User: The target is a DUF4348 domain-containing protein from Catalimonadaceae.

Target sequence: MKSVQQRSVVRWGLYLALLTSAACKSANVGTAKEDFQEFYQRFLTDSLFQMERVQFPLPGERVSADGEDTDYQWTKDEWIMLKEFDLDSTQFKRDLQVTDTLVTDEIYTPGAGFYFKMVYEPIKRKWYLVYLVDQSL

Starting antibody Fv, with heavy (HC) and light (LC) chains each numbered sequentially: VH: QVQLVQSGAEVKKPGASVKVSCKASGYTFTFEYIHWVRQAPGQGLEWMGYIRTRDDSAKYNEKFKGKATMTSDTSASTAYMELSSLRSDDTAVYYCARTNVYRPLMRYWGQGTTVTVSS VL: DIVMTQSPSTLSASVGDRVTITCKASQSINIRLAWYQQKPGKAPKLLISDFTTLKSGVPSRFSGSGSGTEFTLTISSLQPDDFATYFCQQSRSGPSTFGQGTKLEIK

The two are predicted to dock like this:
Amino acid sequence: MKSVQQRSVVRWGLYLALLTSAACKSANVGTAKEDFQEFYQRFLTDSLFQMERVQFPLPGERVSADGEDTDYQWTKDEWIMLKEFDLDSTQFKRDLQVTDTLVTDEIYTPGAGFYFKMVYEPIKRKWYLVYLVDQSL
Amino acid sequence: QVQLVQSGAEVKKPGASVKVSCKASGYTFTFEYIHWVRQAPGQGLEWMGYIRTRDDSAKYNEKFKGKATMTSDTSASTAYMELSSLRSDDTAVYYCARTNVYRPLMRYWGQGTTVTVSS
Amino acid sequence: DIVMTQSPSTLSASVGDRVTITCKASQSINIRLAWYQQKPGKAPKLLISDFTTLKSGVPSRFSGSGSGTEFTLTISSLQPDDFATYFCQQSRSGPSTFGQGTKLEIK
Repeated sequence: MKSVQQRSVVRWGLYLALLTSAACKSANVGTAKEDFQEFYQRFLTDSLFQMERVQFPLPGERVSADGEDTDYQWTKDEWIMLKEFDLDSTQFKRDLQVTDTLVTDEIYTPGAGFYFKMVYEPIKRKWYLVYLVDQSL
Repeated sequence: QVQLVQSGAEVKKPGASVKVSCKASGYTFTFEYIHWVRQAPGQGLEWMGYIRTRDDSAKYNEKFKGKATMTSDTSASTAYMELSSLRSDDTAVYYCARTNVYRPLMRYWGQGTTVTVSS
Repeated sequence: DIVMTQSPSTLSASVGDRVTITCKASQSINIRLAWYQQKPGKAPKLLISDFTTLKSGVPSRFSGSGSGTEFTLTISSLQPDDFATYFCQQSRSGPSTFGQGTKLEIK
């Protein structure tokens, strides 16, 4: 498949522990949207589910073959599944910001050119990927 | 493509007010932020605040609260900034700049509006 | 507010020189640093976002580096078109703030 395949998946046990803590905090179910941690675990592991939860055409920014960062829109036909990043490398930092109405997940290398950002918003109480920045080439 | 066109230069007397416009054109998707940035003669850039055009919510740099009022007219794709109680030290070029709701990058700038306050 | 301090305030250099401009933040801004070029009578032009990402149409002689609180803009071989004022901007938190500027002048 294409060169933008994800690195090794983060260990499931650590991810699951975070999800169980989030699940115990379901006091807001009466006004609640889909739980983000439960969504994200499935989103990163189930390709059919991922395809349903990306807002196509997906707007964003992408580094071209010439190395220039440009505005871009991903189509369903070109989509390559996003997978969990391997964060065991000392090169990578992650900044995950979770709120009730917006989630941003940024992965980057300090002092180097790698930058990846995913933005999620709830639509009809379900989480969707709505913006992507892919500066991984 | 994406363009921000500002209203023309203004000459005002102390105590007057001025309203600067910033008309946006080109592709826009969803939430847009129009920022206002001041540059006094020979000085650097100062962020004044923004208006979010979808819901007309504004956020101000504390320094400019009470001085500046930011509004928008979504049907005209135009943002406005009004400066009240003008003083000579309000003499500056005022820029509008647009950011994407998901990336706070001032990629698109208006040409600037010179406001001169003189007695 | 996060204070952005640029140095030097003025830099004299010749065509072909390598120059660096430094921007210090009063607290960590992570990677939320942008660089702008401004020529007299013109609006600022975004050169670099996320402290290292070159924008479309910006010559490769421009580069950014740094982390956290200290960032640099480097021009590897000055060209006549590069004489301008340069600003950094943080967008991490609070009101977005700019450095005071560095005027790059012909020697």

Advisor: All structures and binding effects here are computed estimates, untested by experiment.

User: What does HC Y102K + LC F51H do?

Advisor: It scores below the starting design, which remains the template, the best design so far. Aromatic residues in CDR-H3 and CDR-L2 become more polar, but neither design has a reliable pose from which to read contacts.

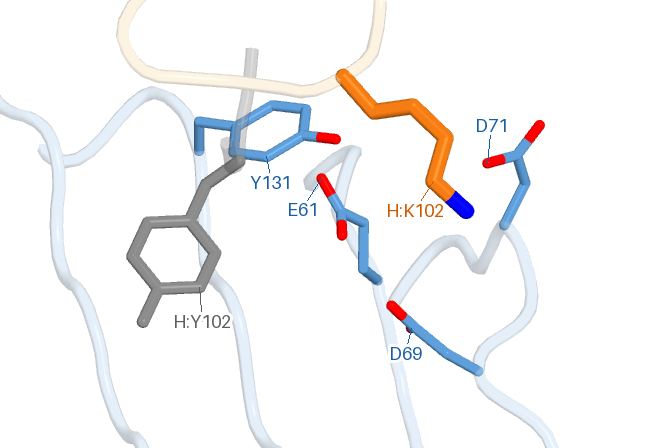
HC Y102K, old side chain gray and new one orange, with target E61, D69, D71 and Y131 in blue. Throughout, dashed lines are the polar contacts of just the one model drawn; the description keeps to bonds found in a majority of the models.

User: And HC F31Y + HC L105D?

Advisor: Predicted affinity falls. CDR-H1 gains a hydroxyl and CDR-H3 trades a hydrophobic side chain for an acid. The binding mode stays uncertain, so the cause is unclear.

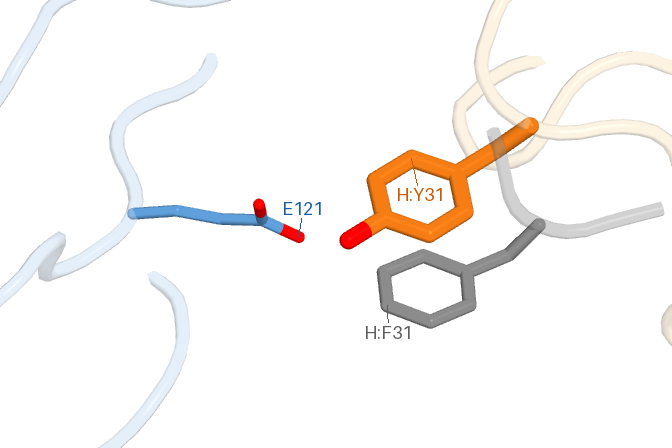
HC F31Y with target E121.

User: How does HC R103K fare?

Advisor: It is inferior by the score. Lysine keeps the positive charge in CDR-H3 but lacks arginine's flat guanidinium group. Charge alone may be insufficient here, though no dependable contacts show why.

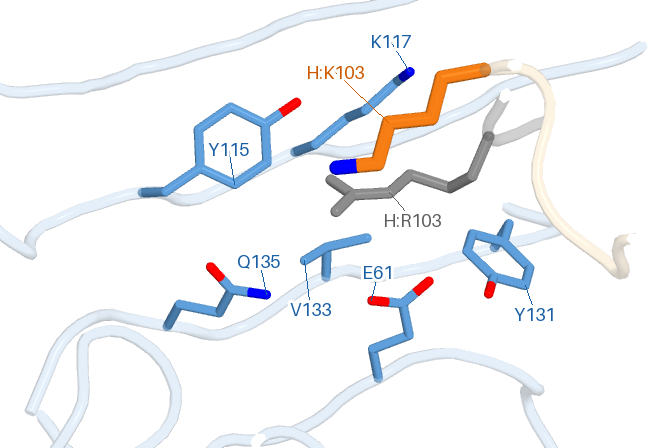
HC R103K with target E61, Y115, Y131 and V133.

User: What about HC N100R?

Advisor: The calculation disfavors it. A small neutral amide in CDR-H3 becomes long and cationic, and the antibody's placement remains too uncertain to interpret.

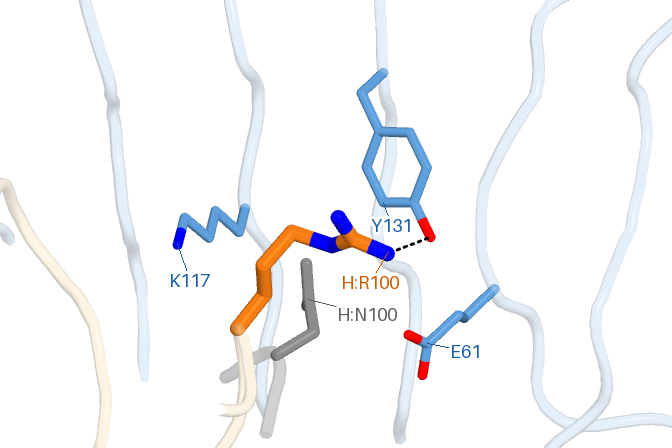
HC N100R with target E61, K117 and Y131.

User: And HC N100L + HC R103A?

Advisor: This variant scores below the template. Both substitutions strip polar groups from CDR-H3, again with no trustworthy pose to explain the result.

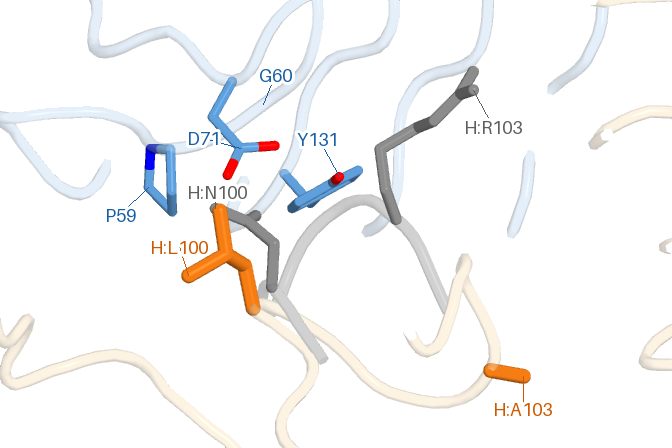
HC N100L + HC R103A with target P59, G60, D71 and Y131.

User: What happens with HC F31Y + LC N30Y?

Advisor: Predicted affinity rises sharply, and this variant becomes the template. The model now settles on a pose, in which LC Y30 of CDR-L1 rests against target D95 and hydrogen-bonds to it. Tyrosine reaches farther than asparagine and offers both a ring and a donor for the carboxylate. HC Y31 makes no consistent contact, which suggests the LC substitution matters more, although neither is tested alone.

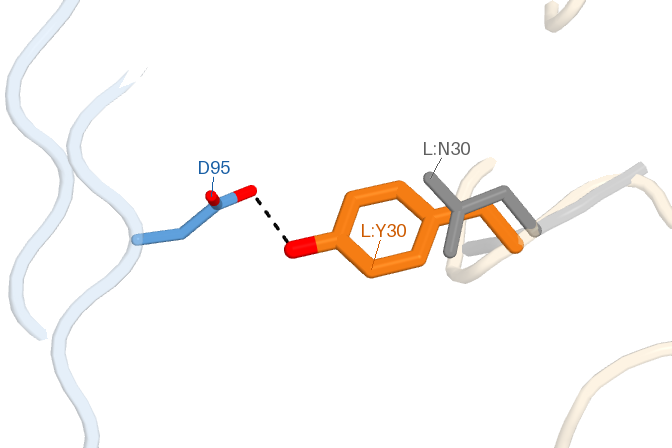
LC N30Y with target D95.

User: How about LC P95T?

Advisor: It scores far below the template. Neither residue at this CDR-L3 position steadily touches the target, but contacts change elsewhere. Hydrogen bonds from HC Y27 to target Q73 and from LC K55 to target Q135 disappear, as does the packing of HC R107 against target E61. LC R32 also comes near the like-charged target K117. Proline's rigidity may support the wider binding surface.

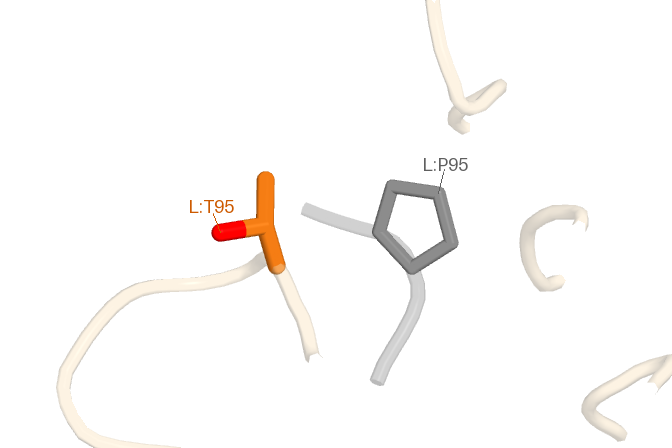
LC P95T, with no target residue near enough to draw.

User: And HC R107D + LC T52S?

Advisor: Predicted affinity falls, and the pose changes. HC R107 in CDR-H3 forms salt bridges with target E61 and D71, whereas aspartate, probably repelled by those acids, holds no contact. LC T52 in CDR-L2 lies against target P110 and hydrogen-bonds to the backbone of target G111, while serine only grazes target L102. Either loss could contribute.

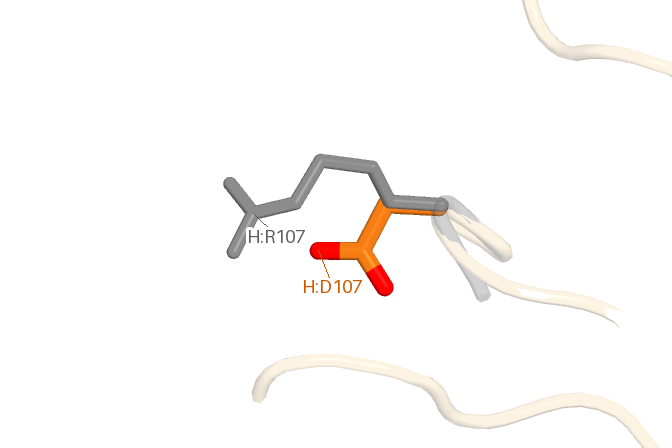
HC R107D, with no target residue within drawing range.

User: What does LC T52S + LC K55Q give?

Advisor: It is strongly disfavored by the calculation, and no reliable pose remains. Serine lacks the threonine methyl that may help it fit against target P110. In the same loop, LC K55 pairs with target D69 and hydrogen-bonds to target Q135, and neutral glutamine cannot keep the salt bridge. The two effects cannot be separated.

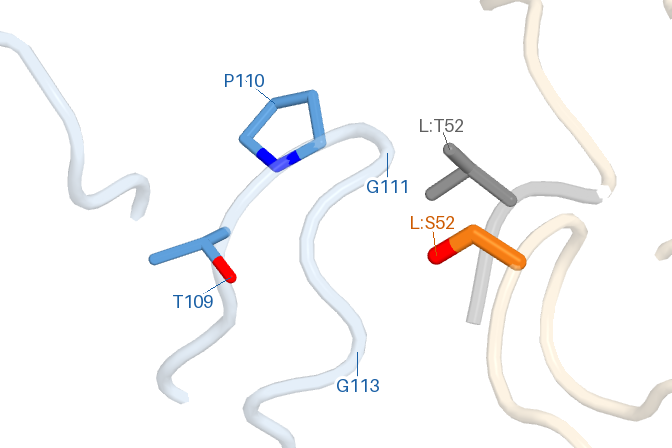
LC T52S with target T109, P110, G111 and G113.

User: How does HC V101I + HC R103H compare?

Advisor: It is superior by the score and becomes the template. HC R103 forms a salt bridge with target E61, hydrogen-bonds to target Y115 and lies against target Y115, Y131 and V133. Histidine instead hydrogen-bonds to E61 and nestles against E61, Y115 and V133. Its compact ring may suit this partly hydrophobic patch, but the contacts do not clearly explain the gain, especially as LC R32 now nears target K117. Neither valine nor isoleucine at HC 101 makes steady contact, though an effect on loop shape is possible.

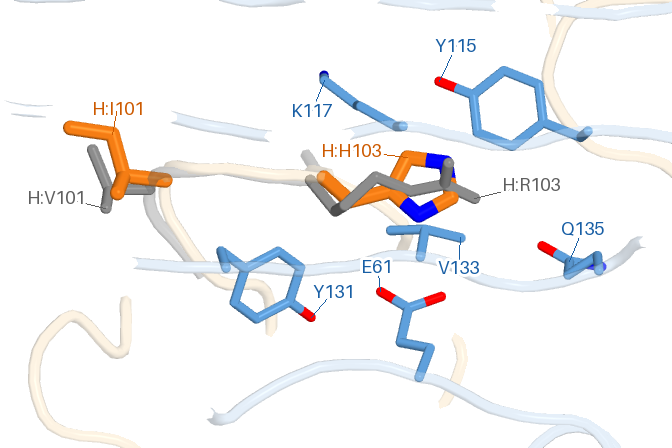
HC V101I + HC R103H with target E61, Y115, Y131 and V133.

User: And HC Y102R + LC F51H?

Advisor: Predicted affinity falls steeply, and the pose becomes uncertain. HC Y102 sits against target V119, E121, V130 and Y131, hydrogen-bonding to E121 and, through its backbone, to target K117. LC F51 meets target Y108. Arginine could in principle pair with E121, but these surfaces seem to prefer the original, less polar rings.

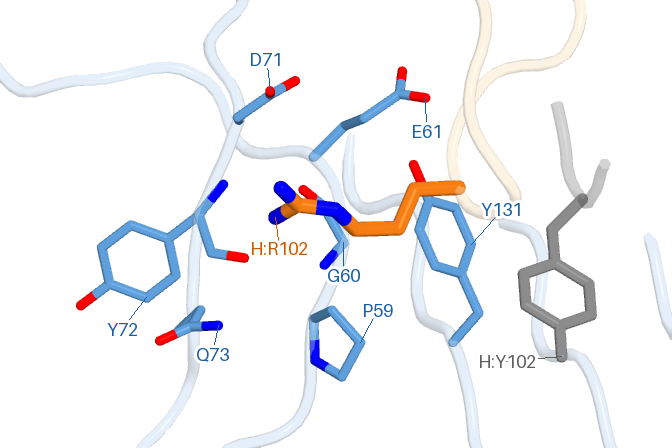
HC Y102R, overlaid on the template's pose, with target P59, E61, D71 and Y131.

User: What about HC L105Y + LC D50W?

Advisor: It is far inferior by the score, with no dependable pose. LC D50 in CDR-L2 touches target Y115 and lies near the like-charged target E106, while HC L105 has no steady contact. Removing the acid might ease repulsion, but two larger aromatic side chains may crowd the loops.

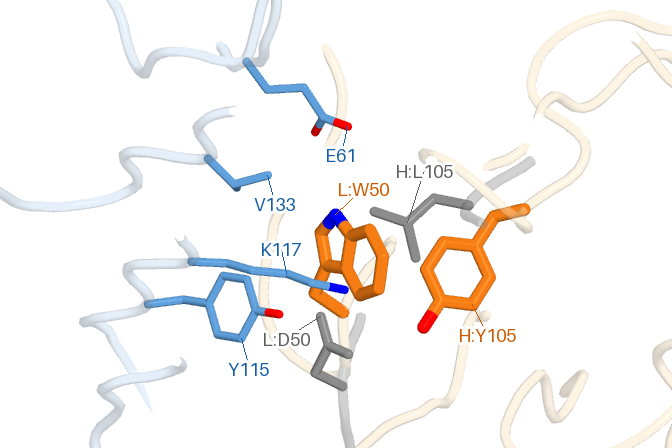
HC L105Y + LC D50W with target E61, Y115, K117 and V133.

User: How does HC R98N + LC Y30A do?

Advisor: It scores below the template. HC R98 in CDR-H3 loses its salt bridge to target D71, and alanine gives up the hold of LC Y30 on target D95. Elsewhere, HC Y31 picks up D71, HC R107 shifts a salt bridge from D71 to target D69, and LC T52 and LC K55 lose hydrogen bonds. The new contacts apparently do not compensate.

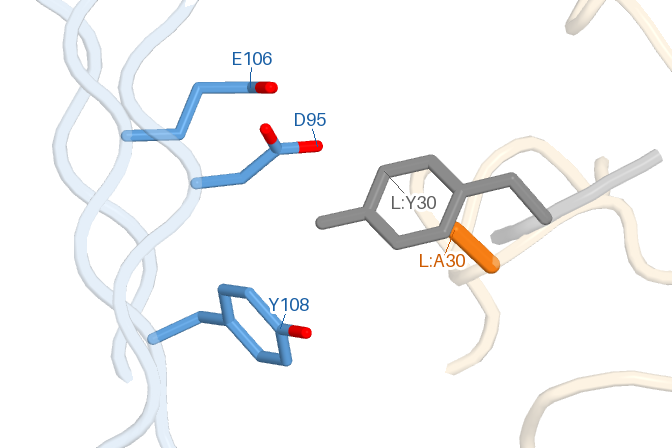
LC Y30A with target D95, E106 and Y108.

User: And HC Y27L + LC S56T?

Advisor: Predicted affinity is about unchanged, so the template stays. HC Y27 in CDR-H1 touches and hydrogen-bonds to target Q73, whereas leucine merely brushes target D71. In CDR-L2, threonine keeps serine's hydrogen bonds to target D69 and its contact with target E68, exchanging a hydrogen bond to the target G67 backbone for packing. The lost bonds may be dispensable, or the changes may offset each other.

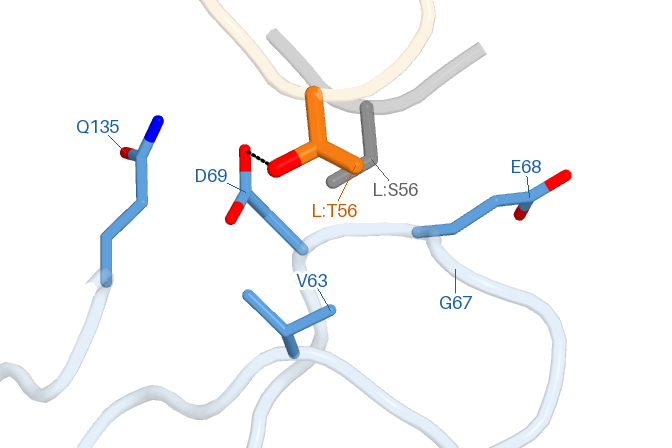
LC S56T with target G67, E68 and D69.

User: What does HC Y102R + HC H103R do?

Advisor: The calculation strongly disfavors it, and the antibody has no clear placement. It removes both the tyrosine by target V119 and V130 and the histidine by target E61. An earlier template holds a pose with HC R103, so HC Y102R, shared with another steep fall, is the likelier cause.

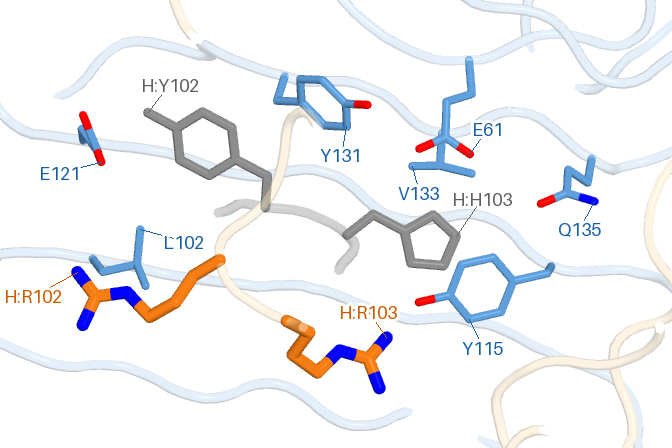
HC Y102R + HC H103R, overlaid on the template's pose, with target E61, Y115, E121 and Y131.

User: And HC L105Y + LC D50M?

Advisor: It scores far below the template, and the pose is unreliable. Flexible methionine, like tryptophan, replaces the aspartate that touches target Y115. Both variants carry HC L105Y, so the cost could come from that tyrosine, from losing LC D50, or from both.

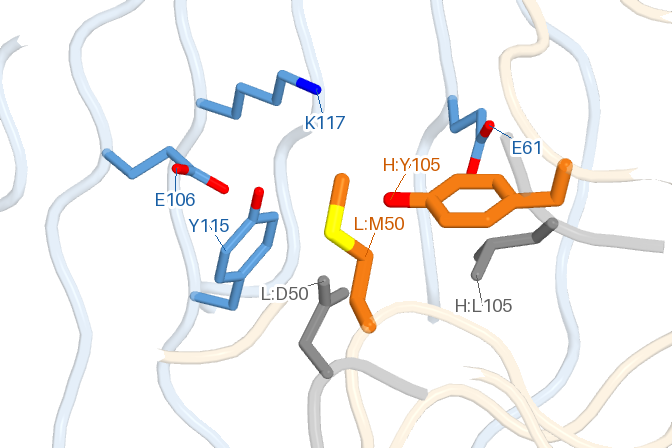
HC L105Y + LC D50M with target E61, E106, Y115 and K117.

User: How about LC I31M?

Advisor: Predicted affinity rises, making this the template. Isoleucine in CDR-L1 touches only target Y108, while methionine spans target D95, E106 and Y108, probably because its unbranched chain reaches farther. LC Y30 also gains packing against target Q97, and LC L54 forms a backbone-to-backbone hydrogen bond with target A112.

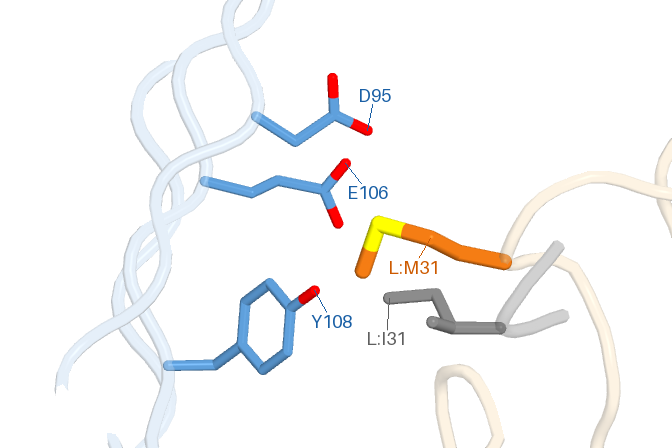
LC I31M with target D95, E106 and Y108.

User: Which design ranks highest overall?

Advisor: The one carrying HC F31Y + HC V101I + HC R103H + LC N30Y + LC I31M. It scores far above the start, and its interface is confidently predicted.

Its sequence: VH: QVQLVQSGAEVKKPGASVKVSCKASGYTFTYEYIHWVRQAPGQGLEWMGYIRTRDDSAKYNEKFKGKATMTSDTSASTAYMELSSLRSDDTAVYYCARTNIYHPLMRYWGQGTTVTVSS VL: DIVMTQSPSTLSASVGDRVTITCKASQSIYMRLAWYQQKPGKAPKLLISDFTTLKSGVPSRFSGSGSGTEFTLTISSLQPDDFATYFCQQSRSGPSTFGQGTKLEIK

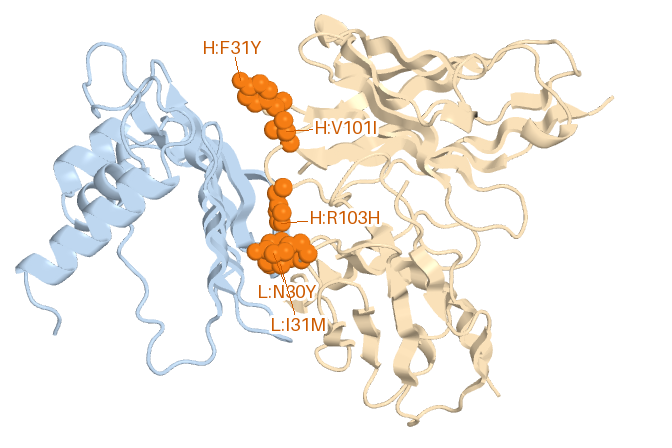
The final complex, with the target pale blue, the binder pale orange and side chains that differ from the start as orange spheres.

User: What does this target want from a binder?

Advisor: The predictions favor three loops lying across the target's strands. In CDR-H3, they favor tyrosine at HC 102 against target V119, E121, V130 and Y131, and histidine at HC 103 by target E61 and V133, alongside HC I101. Arginines at HC 98 and HC 107 answer the acidic patch of target E61 and D71.

In CDR-L1, they favor reach: tyrosine at LC 30 for target D95 and Q97, and methionine at LC 31 for target D95, E106 and Y108. In CDR-L2, they favor keeping aromatic LC F51 against target Y108, LC T52 by target P110 and G111, and cationic LC K55 with a small hydroxyl residue at LC 56 for target D69.

They disfavor replacing LC P95 with threonine, despite its lack of direct contact. They also disfavor variants that remove the salt bridges of HC R98, HC R107 or LC K55, put a cation at HC 102, or enlarge HC 105 and LC 50 together. Most of these preferences come from paired substitutions, so each position's share remains an inference.